# Shaping a Minibinder Against a Chloroflexota Cupin

Our target is a cupin domain-containing protein from Chloroflexota, and the sequence may be just one domain of it. The site is a largely hydrophobic surface of strands, bordered by loops and helices, with an exposed strand edge where a binder can pair its backbone.

The target: MAEGQRTRTLDREAAPRNSFERSAKHHAELRQRMQTGRVVIEADKQPWEQTRQGLCRHYLCREADTGSVLYQWKVFIHDIRNHSGKHRHQGGLVIYVIEGEGYTEVNDEKFEWEAGDLLLLPITPGGVVHKHYNKRPGQNCKWMAFIYRNYSDAIGYYLEQKENSPDFK

The starting binder, 66 residues long: SRIVRFNDPFVLLIEIDDDDDDDDGDDTIIRLYVYYGGQLWAIEVTIDKDNDVTVRIKPVPESVLS

The binder lays a five-stranded sheet across the site. Its fifth strand forms backbone hydrogen bonds with target V39, I41 and A43, while its hydrophobic side chains meet target residues such as L70, W73, Y96, L118 and F146.

Every structure and change in binding here is predicted by a computer model, not measured. Each variant is built on, and compared with, the best design so far, which we call the incumbent. Swaps always name binder residues.

## F6->P + I30->L + D52->E

This variant is predicted to bind more tightly than the start. In the binder's loop, proline trades phenylalanine's contact with target V94 for one with L120, and binder L32 picks up V94. On strand 3, leucine keeps target Y96 and adds F146. On strand 5, the longer glutamate just reaches target A43 and R57, where aspartate had no steady partner. Better packing and a favorable charge may both contribute, but we cannot divide the credit. All three swaps enter the incumbent.

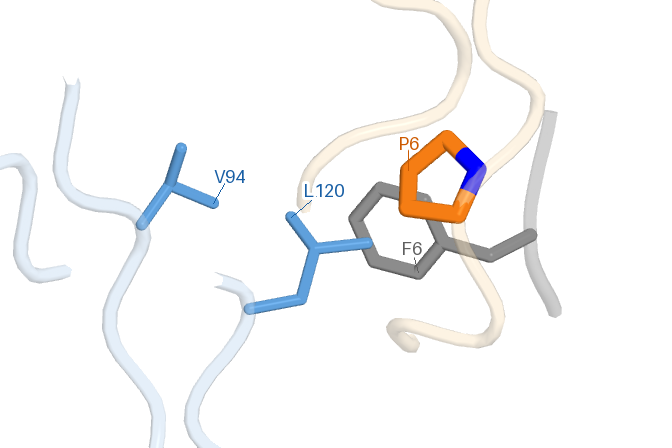
F6->P beside target V94 and L120, with the old side chain in gray, the new one in orange and target residues in blue. Dashes in these pictures mark polar contacts in a single prediction; the discussion ignores those that don't recur across predictions.

## F10->L + R56->Q + I57->L

Predicted affinity is about the same, so the incumbent stays. Leucine in the loop touches target W73, Y148 and Y151, as phenylalanine did. On strand 5, glutamine still rests against target V40, and L57 keeps the backbone bond to target V39 while adding side-chain contact there. Each replacement seems able to do the old job.

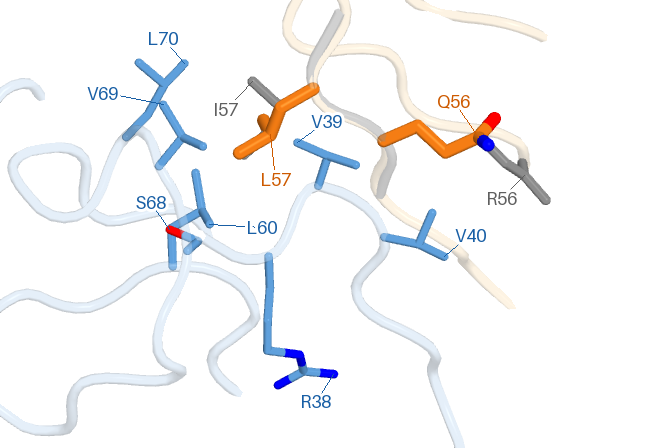
I57->L and R56->Q near target V39, V40, L60 and L70.

## P6->R + E52->Y + T54->A

The calculation disfavors this combination, and we leave it behind. Arginine loses proline's contact with target L120 and finds no steady substitute. Tyrosine only grazes target E42 and A43, removing the negative charge near R57, and alanine is too short to lean on E42 as threonine did. Any of these losses could matter.

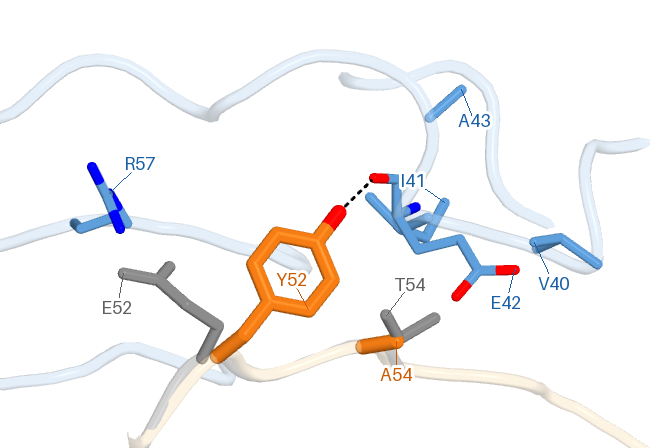
T54->A and E52->Y alongside target I41, E42, A43 and R57.

## G37->L

This swap is predicted to be harmless but brings no gain, and it is not kept. Glycine, in a binder loop, hardly reaches target M34, whereas leucine settles against L30, R31 and M34 on a target helix. Added contact does not automatically improve a prediction.

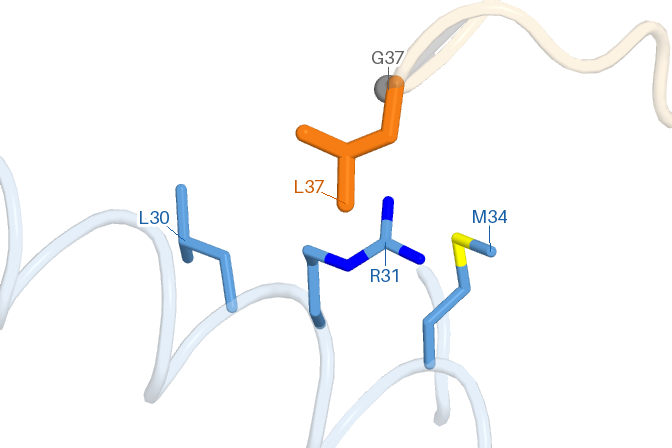
G37->L next to target L30, R31 and M34.

## F10->Q + I16->L + L30->F

Here predicted affinity decreases, and the incumbent holds. Glutamine hydrogen-bonds to the backbone of target G92 and Y148 but gives up W73. On strand 2, L16 keeps target Y96 and loses L118, which the bulkier binder F30 now reaches. Binder R2 also loses its bond to the backbone of target G116, and P6 leaves L120. Perhaps the larger ring unsettles this side of the sheet, though no swap is isolated.

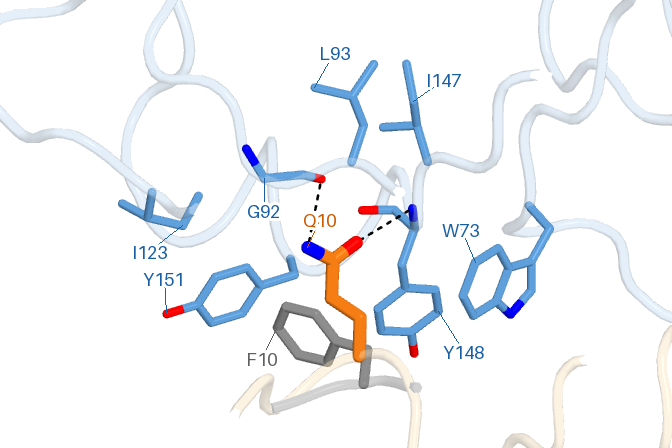
F10->Q among target W73, G92, Y148 and Y151.

## T54->D

The calculation has no real preference, so threonine stays. Aspartate exchanges side-chain contact with target E42 for a hydrogen bond to the backbone of A43. This position on the pairing strand apparently accepts either arrangement.

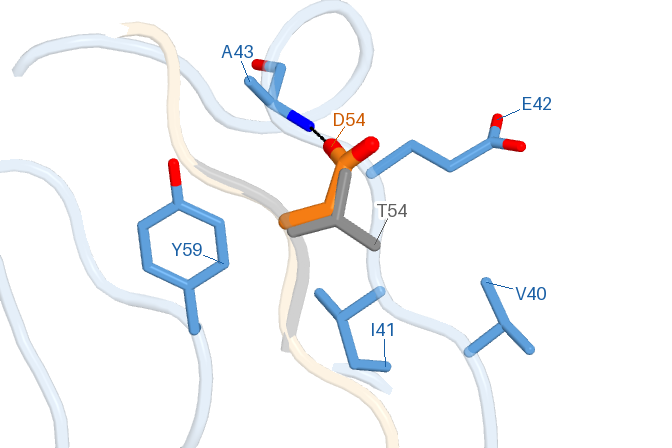
T54->D near target E42 and A43.

## R56->A

Predicted binding is essentially unchanged, and the swap is set aside. Arginine lies against target V40, while alanine only brushes V39 and V40. Removing so much side chain at no clear cost suggests that neither its length nor its charge does much for this interface.

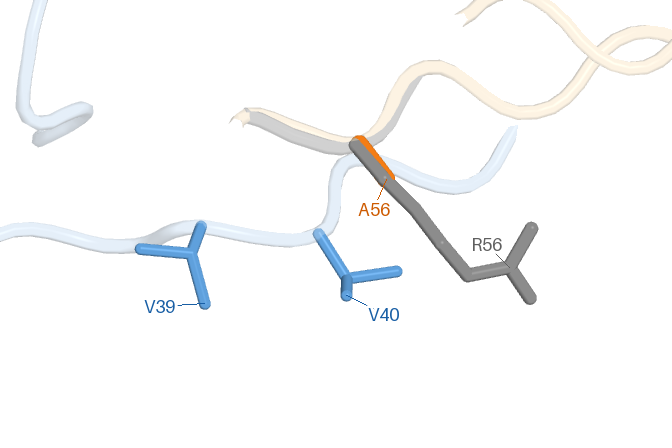
R56->A opposite target V39 and V40.

## I43->V

This variant comes out level in the prediction, and we keep isoleucine. On binder strand 4, isoleucine contacts target L70 and W73; valine, one carbon shorter, makes only glancing contact with L70 and F146. Binder W41 also loses target V69. The surrounding hydrophobic contacts may be enough to absorb a small gap.

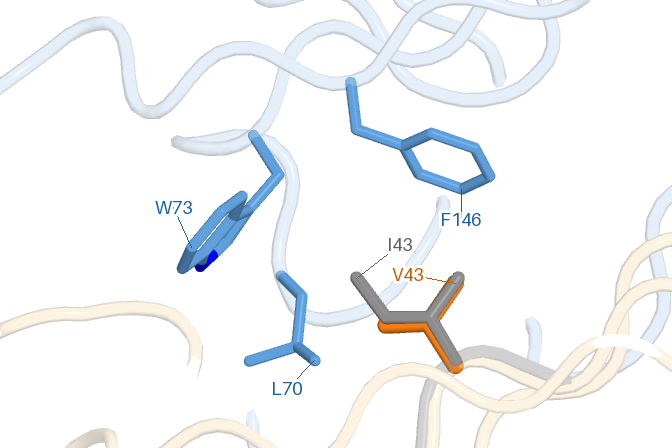
I43->V facing target L70, W73 and F146.

## V4->I

The calculation is indifferent to this swap, so the incumbent stands. Both branched hydrophobic side chains touch target L118 from strand 1, and the extra carbon finds no new partner.

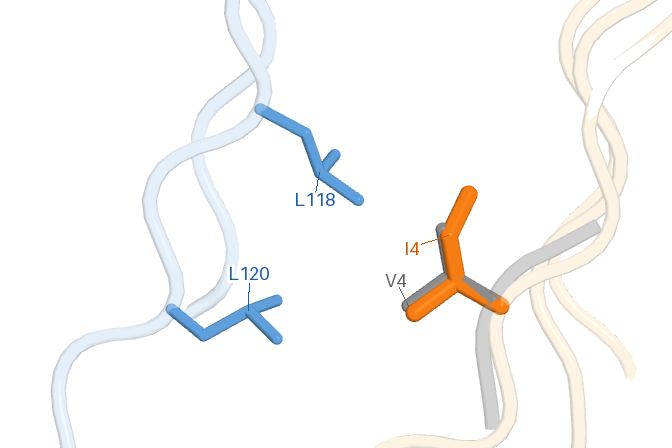
V4->I beside target L118 and L120.

## P6->I + L32->R + V34->L

This variant is predicted to bind much more weakly and is dropped. On strand 3, L32 sits against target V94 and F146; arginine keeps F146 but exchanges V94 for W73. Binder L34 adds target L70, and I6 touches L118 instead of L120. Elsewhere, binder R2, F10 and I14 lose target G116, W73 and L118, respectively. The likeliest culprit is arginine, because a charge is costly to bury among hydrophobic residues, but it is not tested alone.

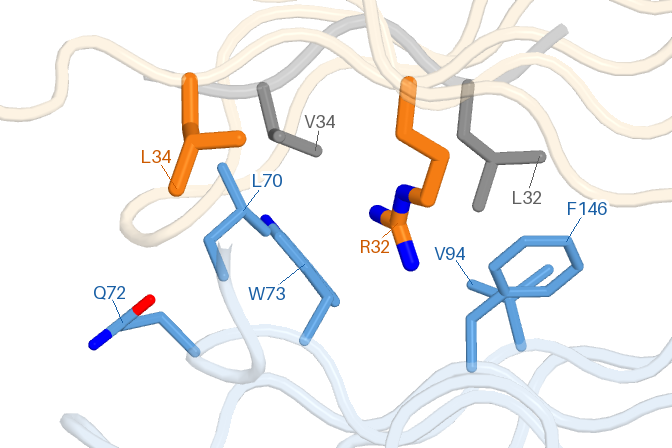
V34->L and L32->R amid target L70, W73, V94 and F146.

## L30->V

We see little change in predicted affinity, and leucine remains. Valine holds on to target Y96 but falls short of F146. That makes the F146 contact from this position look dispensable, and an unlikely sole explanation for the first variant's gain.

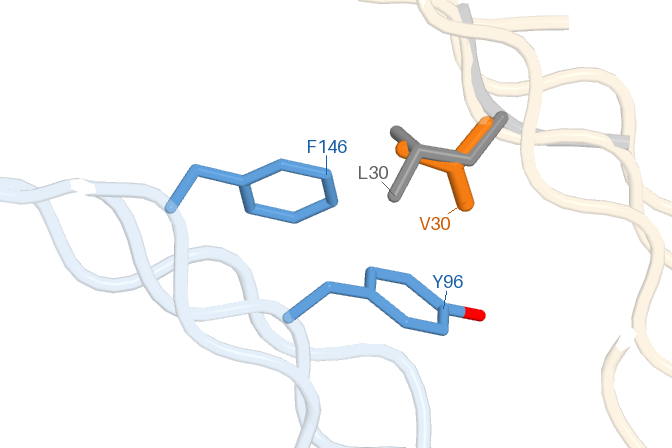
L30->V near target Y96 and F146.

## P6->A + Y36->F + I57->T

These swaps come out behind in the prediction, and none is kept. Without tyrosine's hydroxyl, F36 loses the hydrogen bond to target Q72, although it gains contact with target L30 and V69. Alanine lets go of target L120. Threonine preserves isoleucine's contacts but puts a polar group beside target L60 and L70. Binder V53 also loses its backbone bond to target Y59, so several explanations compete.

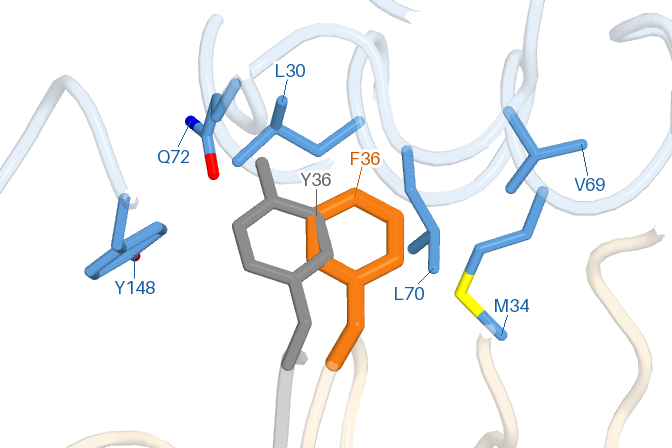
Y36->F surrounded by target L30, M34, V69, L70 and Q72.

## R2->M + P9->A + R56->E

Together these are predicted to be harmful, leaving the incumbent in place. Methionine touches target L118 but cannot make arginine's side-chain hydrogen bond to the G116 backbone. In the loop, alanine loses proline's contact with target I123, and binder P6 slips off L120. Glutamate still lies against target V40. Since position 56 tolerates alanine, suspicion falls on the other swaps, although a negative charge there could carry its own cost.

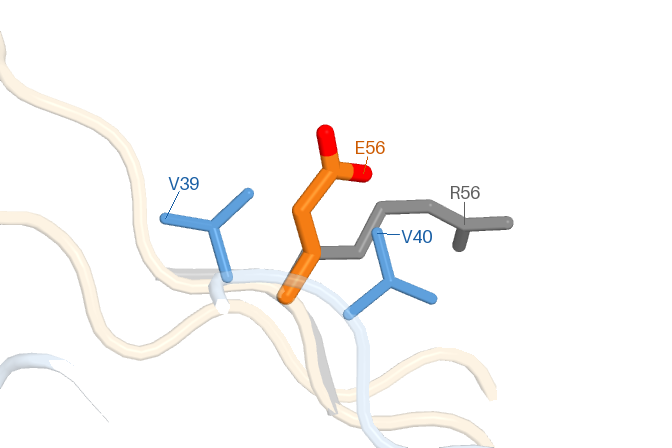
R56->E across from target V39 and V40.

## F10->N

Predicted affinity increases, and asparagine joins the incumbent. It meets the same target aromatics as phenylalanine: W73, Y148 and Y151. Binder P9 gains target Y151 and binder I43 gains L60, while W41 loses V69. A compact polar side chain may let the loop settle more comfortably, but the contacts do not fully explain the gain. Because this swap comes alone, we can give it the credit.

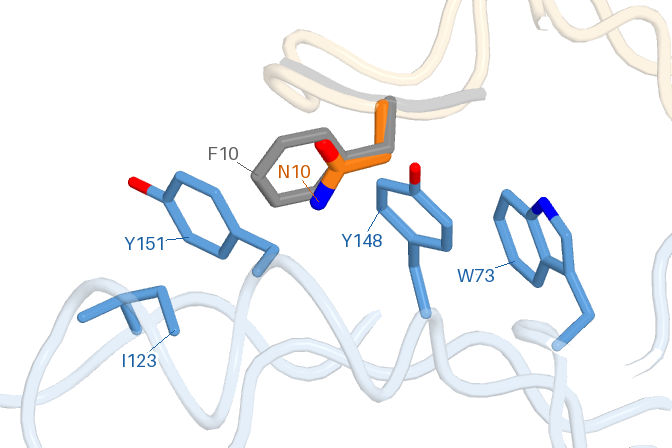
F10->N beside target W73, Y148 and Y151.

## V34->T

The prediction calls this a tie, so valine stays. Threonine has nearly the same shape and keeps the contact with target W73, while nearby binder L32 shifts from target V94 to W73. A small hydroxyl group seems acceptable at this spot on strand 3.

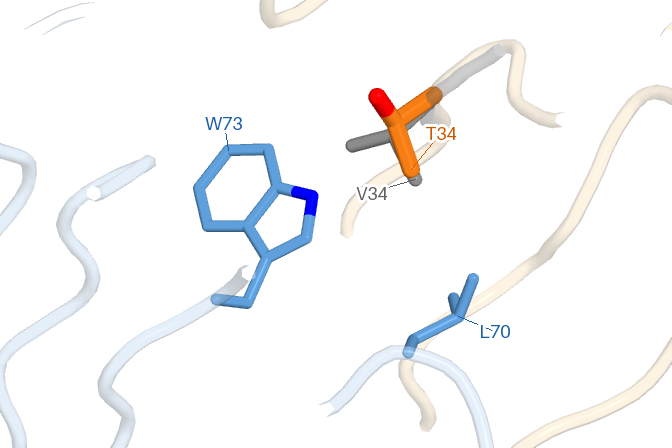
V34->T near target L70 and W73.

## N10->Q + L30->F + V53->L

This variant is predicted to bind more weakly, and we discard it. Glutamine keeps asparagine's aromatic neighbors, and binder F30 spreads onto target L118 and M144. On strand 5, L53 adds target I98 but loses the backbone hydrogen bond to Y59, and binder T54 leaves E42. All three side chains grow, so crowding is plausible. Q10 and F30 have now appeared together in two disfavored variants, which leaves their effects entangled.

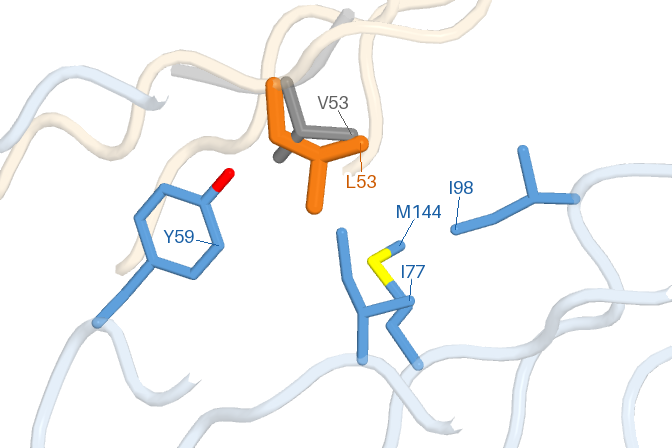
V53->L among target Y59, I77, I98 and M144.

## V4->I + N10->F + Q39->E

The calculation ranks this variant behind the incumbent, which is retained. Isoleucine still touches target L118, and glutamate on strand 4 reaches target M34, where glutamine had no steady contact. Phenylalanine meets the same aromatics as asparagine, but binder P9 loses target Y151 and I43 loses L60. Those are the contacts that arrived with asparagine, so reversing that swap probably explains the decline, though glutamate may contribute.

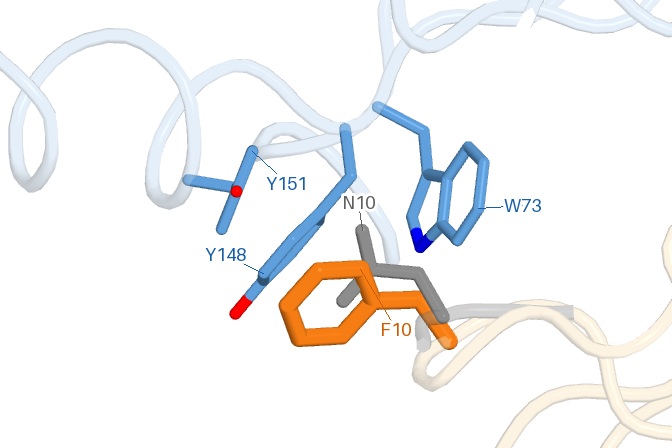
N10->F against target W73, Y148 and Y151.

## V4->I

On its own, this swap is predicted to be neutral, and it is not adopted. Isoleucine meets target L118 just as valine does. Finding the same result with N10 present suggests that it was not the problem in the preceding combination.

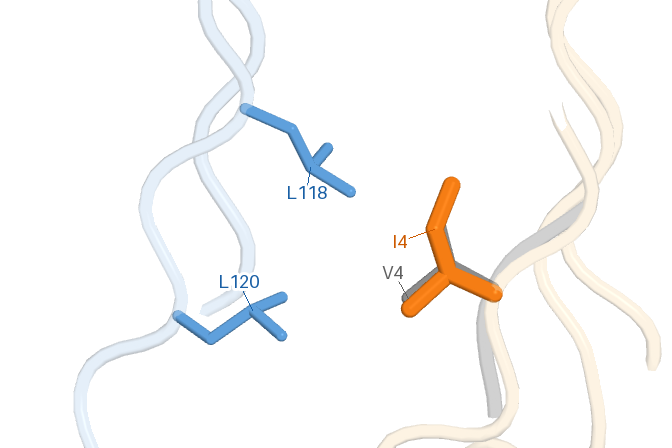
V4->I next to target L118 and L120.

## The resulting design

The overall best design carries F6->P + F10->N + I30->L + D52->E and is predicted to bind much more tightly than the start.

Its sequence: SRIVRPNDPNVLLIEIDDDDDDDDGDDTILRLYVYYGGQLWAIEVTIDKDNEVTVRIKPVPESVLS

Its interface is modelled with confidence. Binder E52 forms a salt bridge with target R57, while the contact between binder P6 and target L120 is no longer a steady feature.

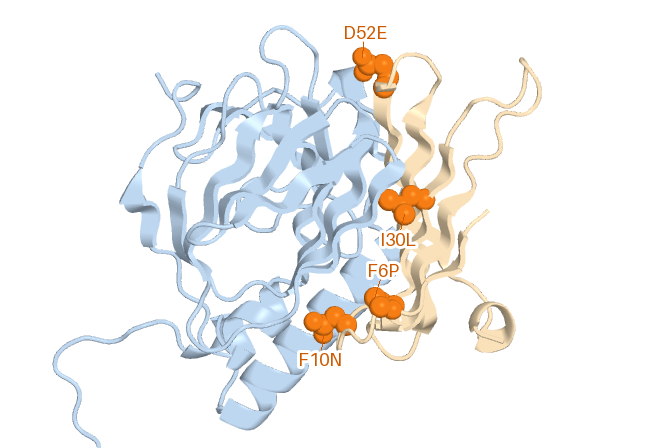
The final complex, with the target in pale blue, the binder in pale orange and side chains that differ from the start as orange spheres.

## What this target wants

The predictions favor a binder that pairs with the target's strand edge and covers the hydrophobic surface beside it. Binder V53, V55 and I57 make the backbone bonds to target A43, I41 and V39. Aliphatic side chains at binder positions 4, 14, 16, 30, 32, 43, 45 and 47 cover the surface that includes target W73, V94, Y96, L118 and F146, while binder Y36 and W41 meet M34 and L70. Several of these positions are never varied, so their importance is inferred from the structure.

In the binder's loop, the calculation prefers asparagine to phenylalanine at position 10, the clearest single lesson. Proline at 6 and glutamate at 52 are supported only in combination, as is keeping the hydrogen bonds from binder R2 to target G116 and from binder Y36 to target Q72. Binder positions 4, 30, 34, 37, 43, 54 and 56 each accept a single swap with little predicted effect.

Above all, the predictions caution against a charge at binder position 32, and more tentatively against larger side chains at 30 and 53, though all that evidence comes from combined swaps. They favor side chains that fit while preserving the existing hydrogen bonds, and extra contact alone does not reliably earn a better prediction.